# Lysine N-acyltransferase MbtK: a minibinder, swap by swap

The target is lysine N-acyltransferase MbtK from Streptomycetaceae.

Target sequence: MPVVSLRPLTRADFPLLREWLEQPHVRQWWREPEPTGAAVEAEYGPVVDGRDPTLCAVILADGQPVGLIQGYRHADSPDWDRAVGIPHAAGLDYLVGPPERRGQGIAPTAIAAFADLLLHSFPDVSVVVSAPQLANDASCRALQKAGFTHVRTTVLDSPDPSDAGPSALYTYAPGPKRSGGPGRARPDRPQPGLDHASHRDA

Starting binder sequence: MTKEELKEKLLEKFKDLPPEAQEELEEYLDIVIEDNKDKSDEEFEEYMERNLKQIIPFFFNFYFPPFNFFFF

Computed backbone of the complex, before any changes:
Amino acid sequence: MPVVSLRPLTRADFPLLREWLEQPHVRQWWREPEPTGAAVEAEYGPVVDGRDPTLCAVILADGQPVGLIQGYRHADSPDWDRAVGIPHAAGLDYLVGPPERRGQGIAPTAIAAFADLLLHSFPDVSVVVSAPQLANDASCRALQKAGFTHVRTTVLDSPDPSDAGPSALYTYAPGPKRSGGPGRARPDRPQPGLDHASHRDA
Amino acid sequence: MTKEELKEKLLEKFKDLPPEAQEELEEYLDIVIEDNKDKSDEEFEEYMERNLKQIIPFFFNFYFPPFNFFFF
Repeated sequence: MPVVSLRPLTRADFPLLREWLEQPHVRQWWREPEPTGAAVEAEYGPVVDGRDPTLCAVILADGQPVGLIQGYRHADSPDWDRAVGIPHAAGLDYLVGPPERRGQGIAPTAIAAFADLLLHSFPDVSVVVSAPQLANDASCRALQKAGFTHVRTTVLDSPDPSDAGPSALYTYAPGPKRSGGPGRARPDRPQPGLDHASHRDA
Repeated sequence: MTKEELKEKLLEKFKDLPPEAQEELEEYLDIVIEDNKDKSDEEFEEYMERNLKQIIPFFFNFYFPPFNFFFF
């Protein structure tokens, strides 16, 4: 398994982030219009400029940028907070950009590390939530491997086309927890993909 | 102050970080200075004041060996 680390997103990363967002396996779940330089700037410029409280990090594998992971307090996105219905929560989304970097344990490692970072970064947050589409078996599996627990499947009230259909809600809480025994039950269906949350569309 | 003077002041402020973390901070600051080269020195100071609040938590997660977070 590669050495996985995280660093803050910078504007210098935007061309690479655009390339990742253009990948078919990313676009399958990130159902936004064609990612342009302007679209990337509009979405992530406020973050790197400190005007959006979302935390964005680049995932590194052996020092090479291979993905993005982001988190935000649900309290900063009231419509999403209401749709998810879990108080004191932060949301987490991620992608692995290069298709050949999938299936190497990168995502579970990055997800676990970033979930702990979110809990430390936001004192009012007691739980991290990720809500991939149910059909996104690869993300569901990565979340389980990172120590997230599936709590329900539901249709989230969201205008983002990327949230259409049933979503699998996963939660992660501070400290070691085992709710029912060793390991989690497997996801219903494996598939490659990314978690996605409608916060980014607001 | 100039962007380079601000960089040196921040590196001095965080001189107690492990050496690897200090190196990562310097690399991050060099990237951010280049990314913001069109800003005045005063605008860059305001930018860094905003960004420090958001990115400080990355510095306190150096407990992921061999994993390292960039700080800022």

Every structure and every gain, loss or neutral effect described here is a computational estimate, not a measurement.

## Tyrosine 47 to leucine, with arginine 50 to lysine

Introduced together into the starting design, the first incumbent, these swaps were predicted to produce roughly no net change in binding to the target. Both positions lie on the binder's third helix. Tyr47 had hydrogen-bonded to the backbone of target Val48 and packed against target Asp49; Leu47 kept only the packing. Arg50 had hydrogen-bonded to the backbone of Asp49, whereas Lys50 made only slight contact with target Asp49 and Gly50. The binder also shifted, and its Gln54 and Phe58 picked up contacts with target Pro53 and Leu55, which may have offset the losses. The starting design remained the incumbent.

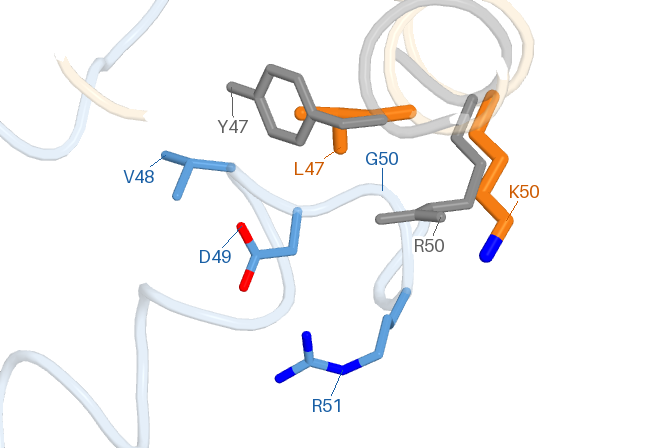
Tyrosine 47 to leucine and arginine 50 to lysine, with the old side chains in gray, the new ones in orange and target residues Val48, Asp49, Gly50 and Arg51 in blue. These views use one predicted model apiece and draw its polar contacts as dashes; the discussion ignores those that don't recur across predictions.

## Aspartate 35 to glutamine

Judged on binding to the target, the glutamine 35 mutant was predicted to bind less strongly than the incumbent. Asp35, on the binder's second helix, had hydrogen-bonded to the backbone of target Arg11 and Ala12 and packed against Ala12. Glutamine is also polar, but it is longer and carries no negative charge. The model of this mutant was too uncertain to show which contacts survived, so the cause stays open. The starting design was kept.

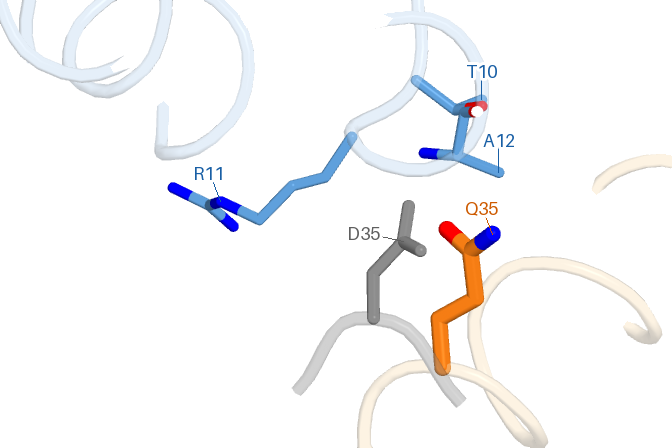
Aspartate 35 to glutamine, shown with target residues Thr10, Arg11 and Ala12.

## Aspartate 35 to glutamate, with proline 57 to asparagine

Modelled against the target, this double mutant was placed about level with the incumbent. Glu35 kept the hydrogen bonds to the backbone of target Arg11 and Ala12, and now packed on Arg11. On the third helix, Pro57 had packed on target Leu117; Asn57 packed on target Ser121 instead. The binder shifted, gaining contacts from Glu24, Asn61 and Phe62 but losing that between Ile55 and target Pro8. Glutamate's retained negative charge probably helped preserve the contacts at position 35, though the paired swaps cannot be judged separately. The starting design was still the one to build on.

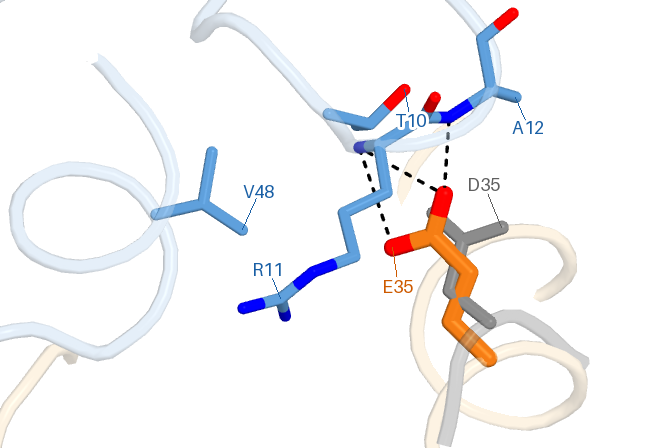
Aspartate 35 to glutamate, shown with target residues Thr10, Arg11, Ala12 and Val48.

## Tyrosine 28 to methionine

The methionine 28 mutant's affinity for the target was estimated to be far lower than the incumbent's. Tyr28, on the second helix, had packed its aromatic ring against target Pro8 and Thr10. Methionine is hydrophobic but has no ring, and the prediction did not settle on a dependable arrangement for it. A likely reading is that this patch needs the broad aromatic surface. The starting design was retained.

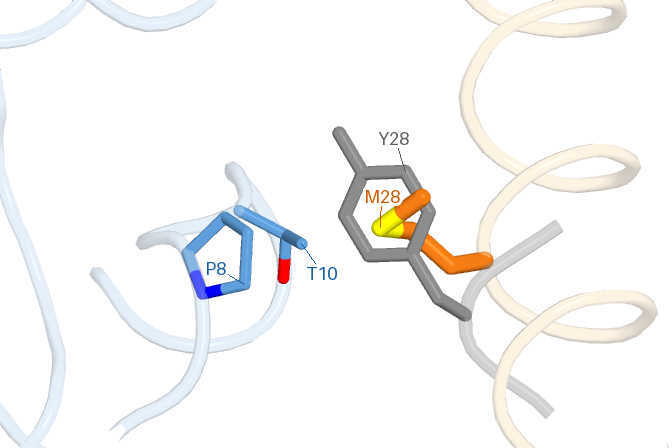
Tyrosine 28 to methionine, shown with target residues Pro8 and Thr10.

## Phenylalanine 64 to leucine

Relative to the incumbent, this swap was predicted to make the interaction with the target neither clearly stronger nor clearly weaker. Residue 64 sits in a binder loop, and neither Phe64 nor Leu64 held a lasting contact with the target. The binder's placement moved somewhat, but without a direct contact to lose, a small effect is unsurprising. The starting design carried on unchanged.

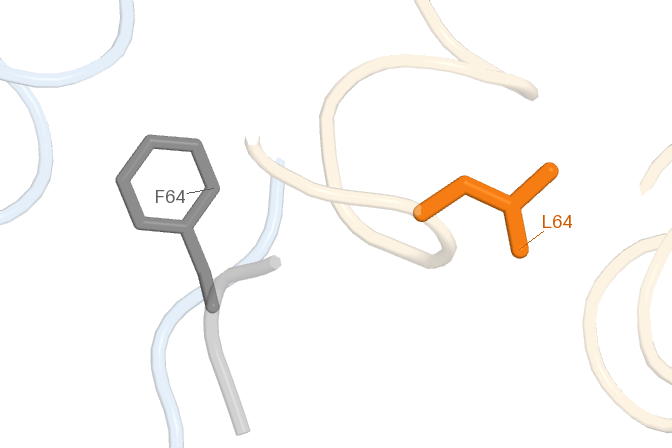
Phenylalanine 64 to leucine, with the old binder laid onto the new pose and no target residue close enough to be drawn.

## Valine 32 to tyrosine

The call for tyrosine 32 was that predicted binding was sharply down. Val32, on the second helix, had only brushed target Thr10. Tyrosine put a much larger side chain there, and no trustworthy arrangement emerged for the mutant. Crowding is the plausible explanation: a spot that makes little contact is not necessarily one with room to fill. The starting design stayed the incumbent.

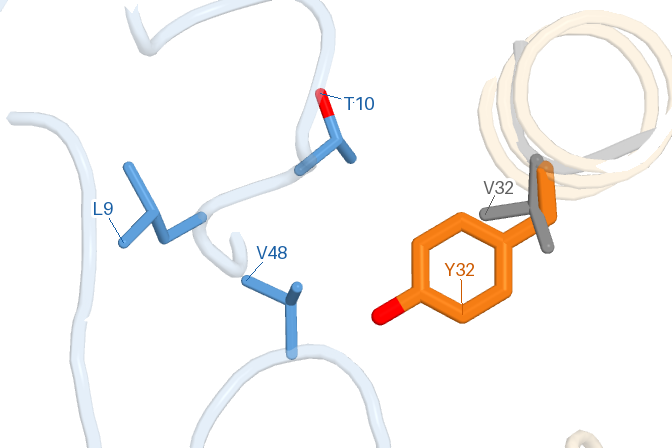
Valine 32 to tyrosine, with the mutant laid onto the earlier design's pose and target residues Leu9, Thr10 and Val48 drawn.

## Proline 57 to alanine, with phenylalanine 69 to methionine

Introduced together into the incumbent, these swaps were predicted to produce a gain in binding to the target. Pro57 had packed on target Leu117; the smaller Ala57 only grazed target Leu55, Leu117 and Ser121. In the loop, Phe69 had lightly touched target Ala113 and Leu117, while Met69 made no lasting contact. After a shift, the binder's Arg50 packed on target Arg51, and Ile55 lost its contact with Pro8. These contacts do not readily explain the gain, nor show which swap supplied it. The double mutant became the incumbent, so both swaps were carried forward.

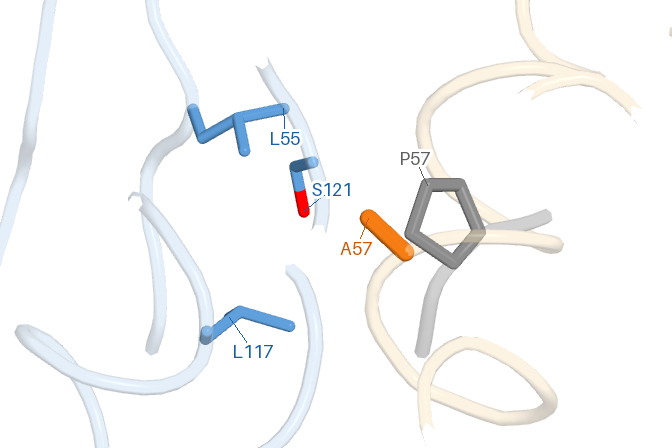
Proline 57 to alanine, shown with target residues Leu55, Leu117 and Ser121.

## Arginine 50 to glutamine

Assessed for binding to the target, the glutamine 50 mutant was predicted to bind much less strongly than the incumbent. Arg50 had hydrogen-bonded to the backbone of target Asp49 and packed on target Gly50 and Arg51, despite having the same charge as Arg51. Glutamine removed that positive charge and shortened the side chain. Its own contacts could not be modelled reliably, so the loss could not be traced to any one of them. Arg50 was kept.

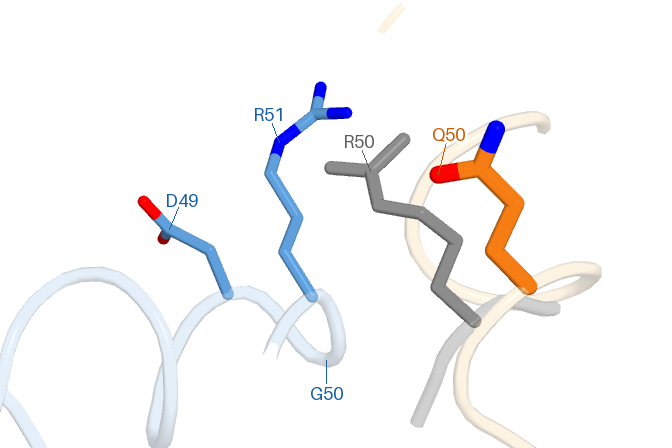
Arginine 50 to glutamine, with the mutant laid onto the earlier design's pose and target residues Asp49, Gly50 and Arg51 drawn.

## Phenylalanine 59 to leucine

Modelled against the target, the leucine 59 mutant was placed far below the incumbent. Phe59, on the third helix, had packed on target Pro8, the same proline reached by Tyr28. Leucine kept the hydrophobic character but lost the ring, and its placement was not predicted with any certainty. The aromatic face was probably what mattered against proline. Phe59 remained in the incumbent.

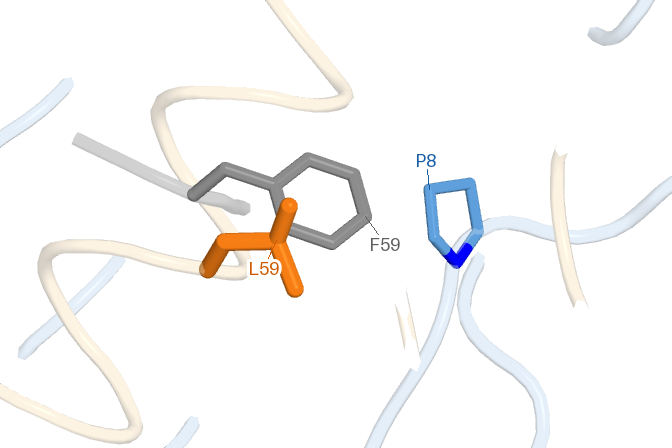
Phenylalanine 59 to leucine, shown with target residue Pro8.

## Arginine 50 to histidine, with phenylalanine 59 to valine

This double mutant's affinity for the target was estimated to be far lower than the incumbent's. It replaced Arg50, which bonded to the backbone of target Asp49, and Phe59, which packed on target Pro8. Histidine is shorter than arginine, and valine is smaller than phenylalanine and has no ring. Neither new side chain had a dependable modelled position. Loss of the ring at 59 may have contributed, but the pair does not reveal how the damage was divided. Both original residues were kept.

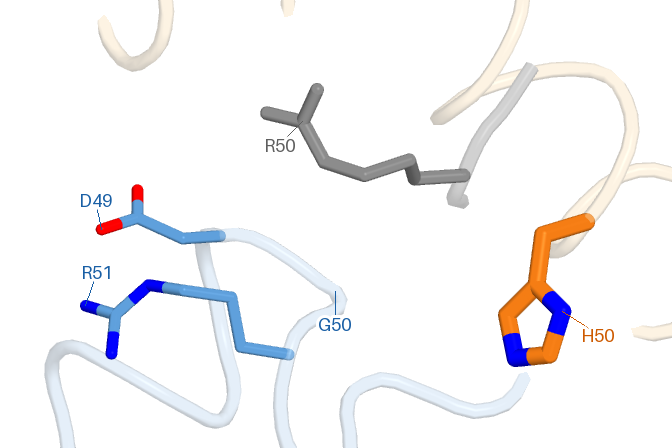
Arginine 50 to histidine, shown with target residues Asp49, Gly50 and Arg51.

## Lysine 53 to arginine

Relative to the incumbent, this swap was predicted to leave the interaction with the target about as strong as before. Lys53, on the third helix, had no lasting target contact; Arg53 lightly touched target Pro53 and Phe122. The binder shifted, and its Ala57 packed on target Leu117. Since both side chains are long and positively charged, a modest effect is reasonable. Lys53 stayed in place.

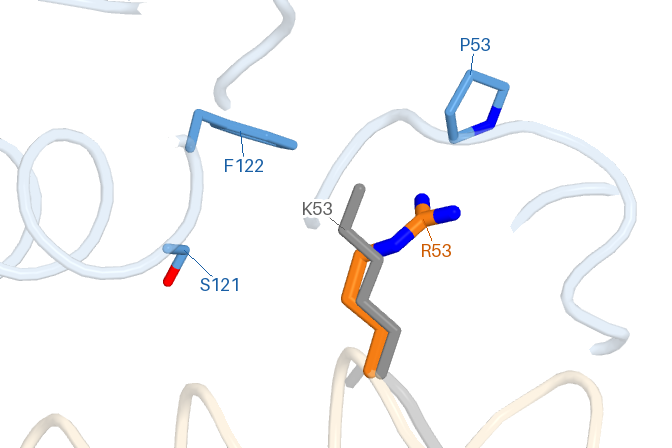
Lysine 53 to arginine, shown with target residues Pro53, Ser121 and Phe122.

## Aspartate 35 to alanine, with phenylalanine 62 to methionine

The call for this pair was that predicted binding was roughly flat. Ala35 lost the hydrogen bonds Asp35 had made to the backbone of target Arg11 and Ala12. On the third helix, Phe62 had made no lasting contact, whereas Met62 packed on target Leu6 and Leu117. The new hydrophobic contacts may have compensated for the lost polar ones, but the swaps were not tested apart. The incumbent kept Asp35 and Phe62.

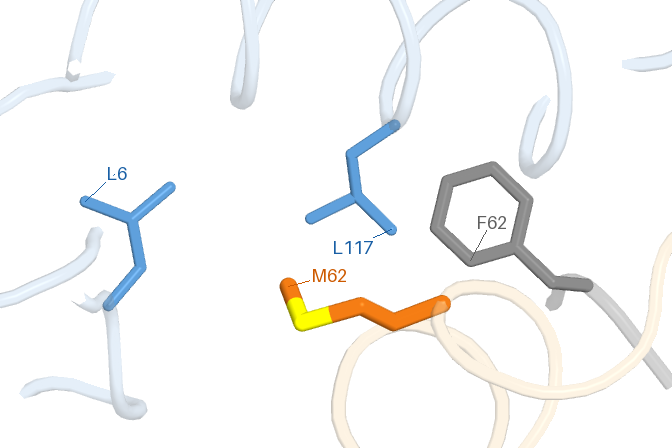
Phenylalanine 62 to methionine, with the old binder laid onto the new pose and target residues Leu6 and Leu117 drawn.

## Alanine 57 to tryptophan

Introduced into the incumbent, this swap was predicted to produce a large loss in binding to the target. Ala57 had lightly touched target Leu55, Leu117 and Ser121; Trp57 packed firmly on Leu55 and Ser121. Phe62 also gained contacts with target Ser5 and Leu6, while Arg50 lost its packing on Arg51. More contact did not mean better predicted binding. The bulky ring system was probably too large for this site. Ala57 was retained.

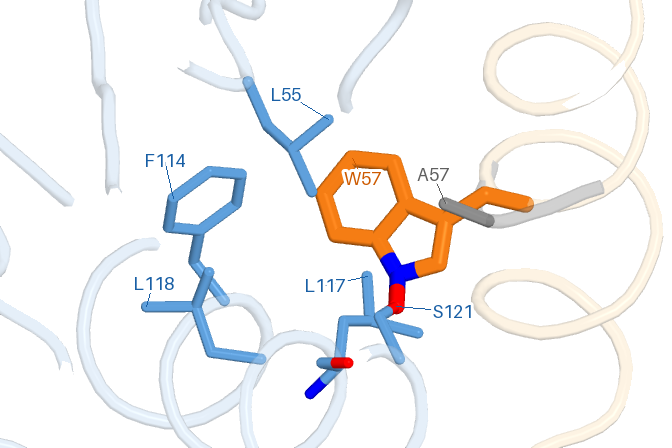
Alanine 57 to tryptophan, shown with target residues Leu55, Phe114, Leu117, Leu118 and Ser121.

## Asparagine 51 to arginine

Assessed for binding to the target, the arginine 51 mutant was predicted to bind less strongly than the incumbent. Asn51, on the third helix, had hydrogen-bonded to the backbone of target Val48. Arg51 bonded instead to the backbone of Val47 and packed on Val48. Meanwhile, the binder shifted: Pro66 gained a contact with target His120, but Asp35 lost its bond to Ala12 and Arg50 its packing on target Arg51. A long, charged side chain may simply fit poorly here. Asn51 stayed.

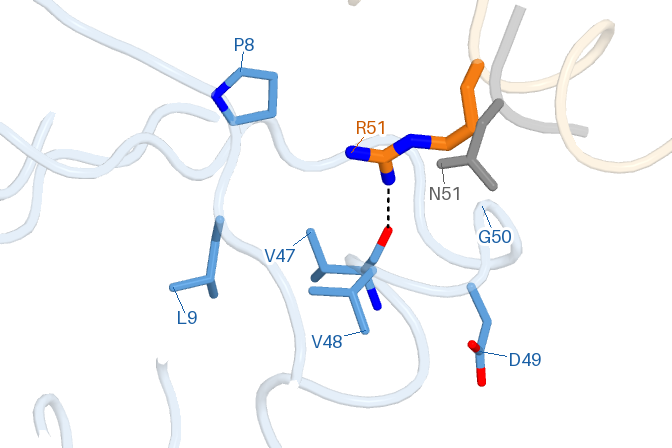
Asparagine 51 to arginine, shown with target residues Pro8, Leu9, Val47, Val48, Asp49 and Gly50.

## Asparagine 51 to isoleucine

Modelled against the target, the isoleucine 51 mutant was placed above the incumbent. The swap gave up Asn51's hydrogen bond to the backbone of target Val48, leaving Ile51 in light contact with target Val48, Asp49 and Gly50. Arg50 also lost its packing on Gly50. A compact hydrophobic side chain may suit this position better than a polar or charged one, although the visible contacts alone would not have suggested a gain. Ile51 was carried forward in the new incumbent.

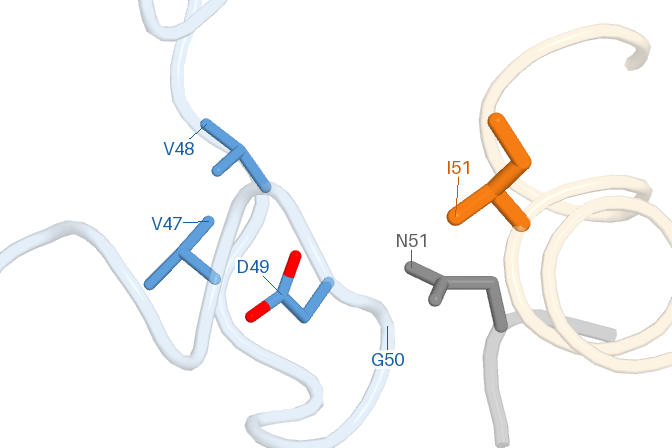
Asparagine 51 to isoleucine, shown with target residues Val47, Val48, Asp49 and Gly50.

## Glutamate 24 to isoleucine

The isoleucine 24 mutant's affinity for the target was estimated to be higher than the incumbent's. Glu24, on the second helix, had made no lasting target contact. Ile24 lightly touched target Ser5, Leu6 and Arg7, and after a shift Asp35 packed on target Ala12. Replacing a charge with a hydrophobic side chain near Leu6 may have helped. Ile24 joined the incumbent.

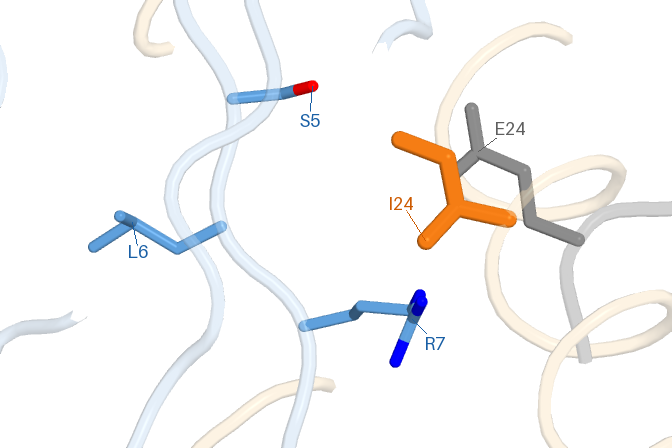
Glutamate 24 to isoleucine, shown with target residues Ser5, Leu6 and Arg7.

## Arginine 50 to glutamine, with isoleucines at 24 and 51

Relative to the incumbent, this swap was predicted to make the interaction with the target neither clearly stronger nor clearly weaker. Gln50 kept a hydrogen bond to the backbone of target Asp49 and packed on that residue, but lost Arg50's contact with target Arg51. Tyr47 exchanged its bond to the Val48 backbone for one to Asp49. The retained polar contact may explain the small effect. The same swap had looked much worse before isoleucines 51 and 24 were present, so its predicted effect depended on the surrounding design. Arg50 was kept.

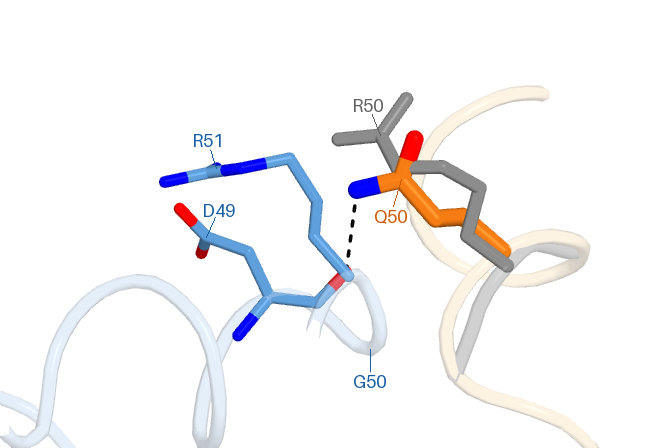
Arginine 50 to glutamine, shown with target residues Asp49, Gly50 and Arg51.

## The overall best design

The best design was the incumbent with Ile24, Ile51, Ala57 and Met69. It was predicted to bind far more strongly than the starting design.

Final binder sequence: MTKEELKEKLLEKFKDLPPEAQEILEEYLDIVIEDNKDKSDEEFEEYMERILKQIIAFFFNFYFPPFNMFFF

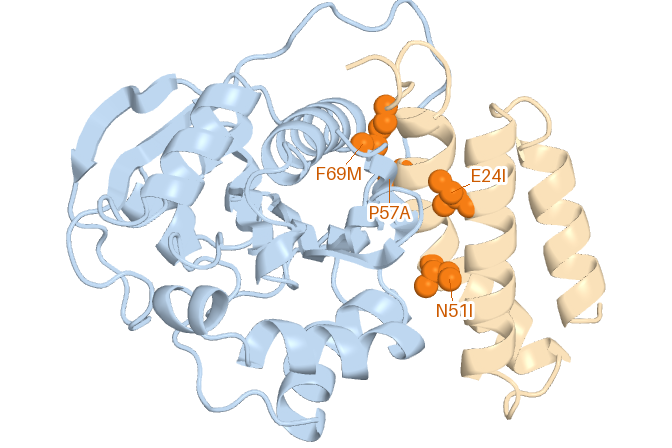
The whole final complex, with the target in pale blue, the binder in pale orange and the side chains that differ from the start as orange spheres.

## What this target wants from a binder

The predictions favored aromatic side chains against target Pro8. Tyr28 and Phe59 both packed there, and replacing either with a nonaromatic residue was predicted to be very costly. Phe58 also reached Pro8, along with Arg7, Ala57, Phe114 and Leu117, but it was never varied, so its importance is only suggested by its contacts.

Size needed restraint elsewhere. At position 57, tryptophan was strongly disfavored despite its added contacts. Alanine appeared in a better design, but arrived with Met69, so its own contribution is unresolved. At position 32, valine was favored over the much bulkier tyrosine.

Compact hydrophobic residues were favored at positions 24 and 51. Isoleucine improved the prediction at each when tested alone, whereas arginine at 51 was disfavored.

Polar contacts called for a more cautious lesson. Asp35 could reach the backbone of target Arg11 and Ala12; glutamine there was disfavored, but glutamate and even alanine held level when paired with other swaps. Arg50 could reach the backbone of target Asp49, yet the cost of glutamine depended on the rest of the design. Tyr47 reached nearby Val48, but its one replacement was tested only alongside another swap.

For a next design, the predictions favor keeping the aromatics at 28 and 59, keeping 24 and 51 hydrophobic, and avoiding bulk at 32 and 57. They also warn against counting contacts as proof of improvement: some gains came with fewer visible contacts, and one large loss came with more.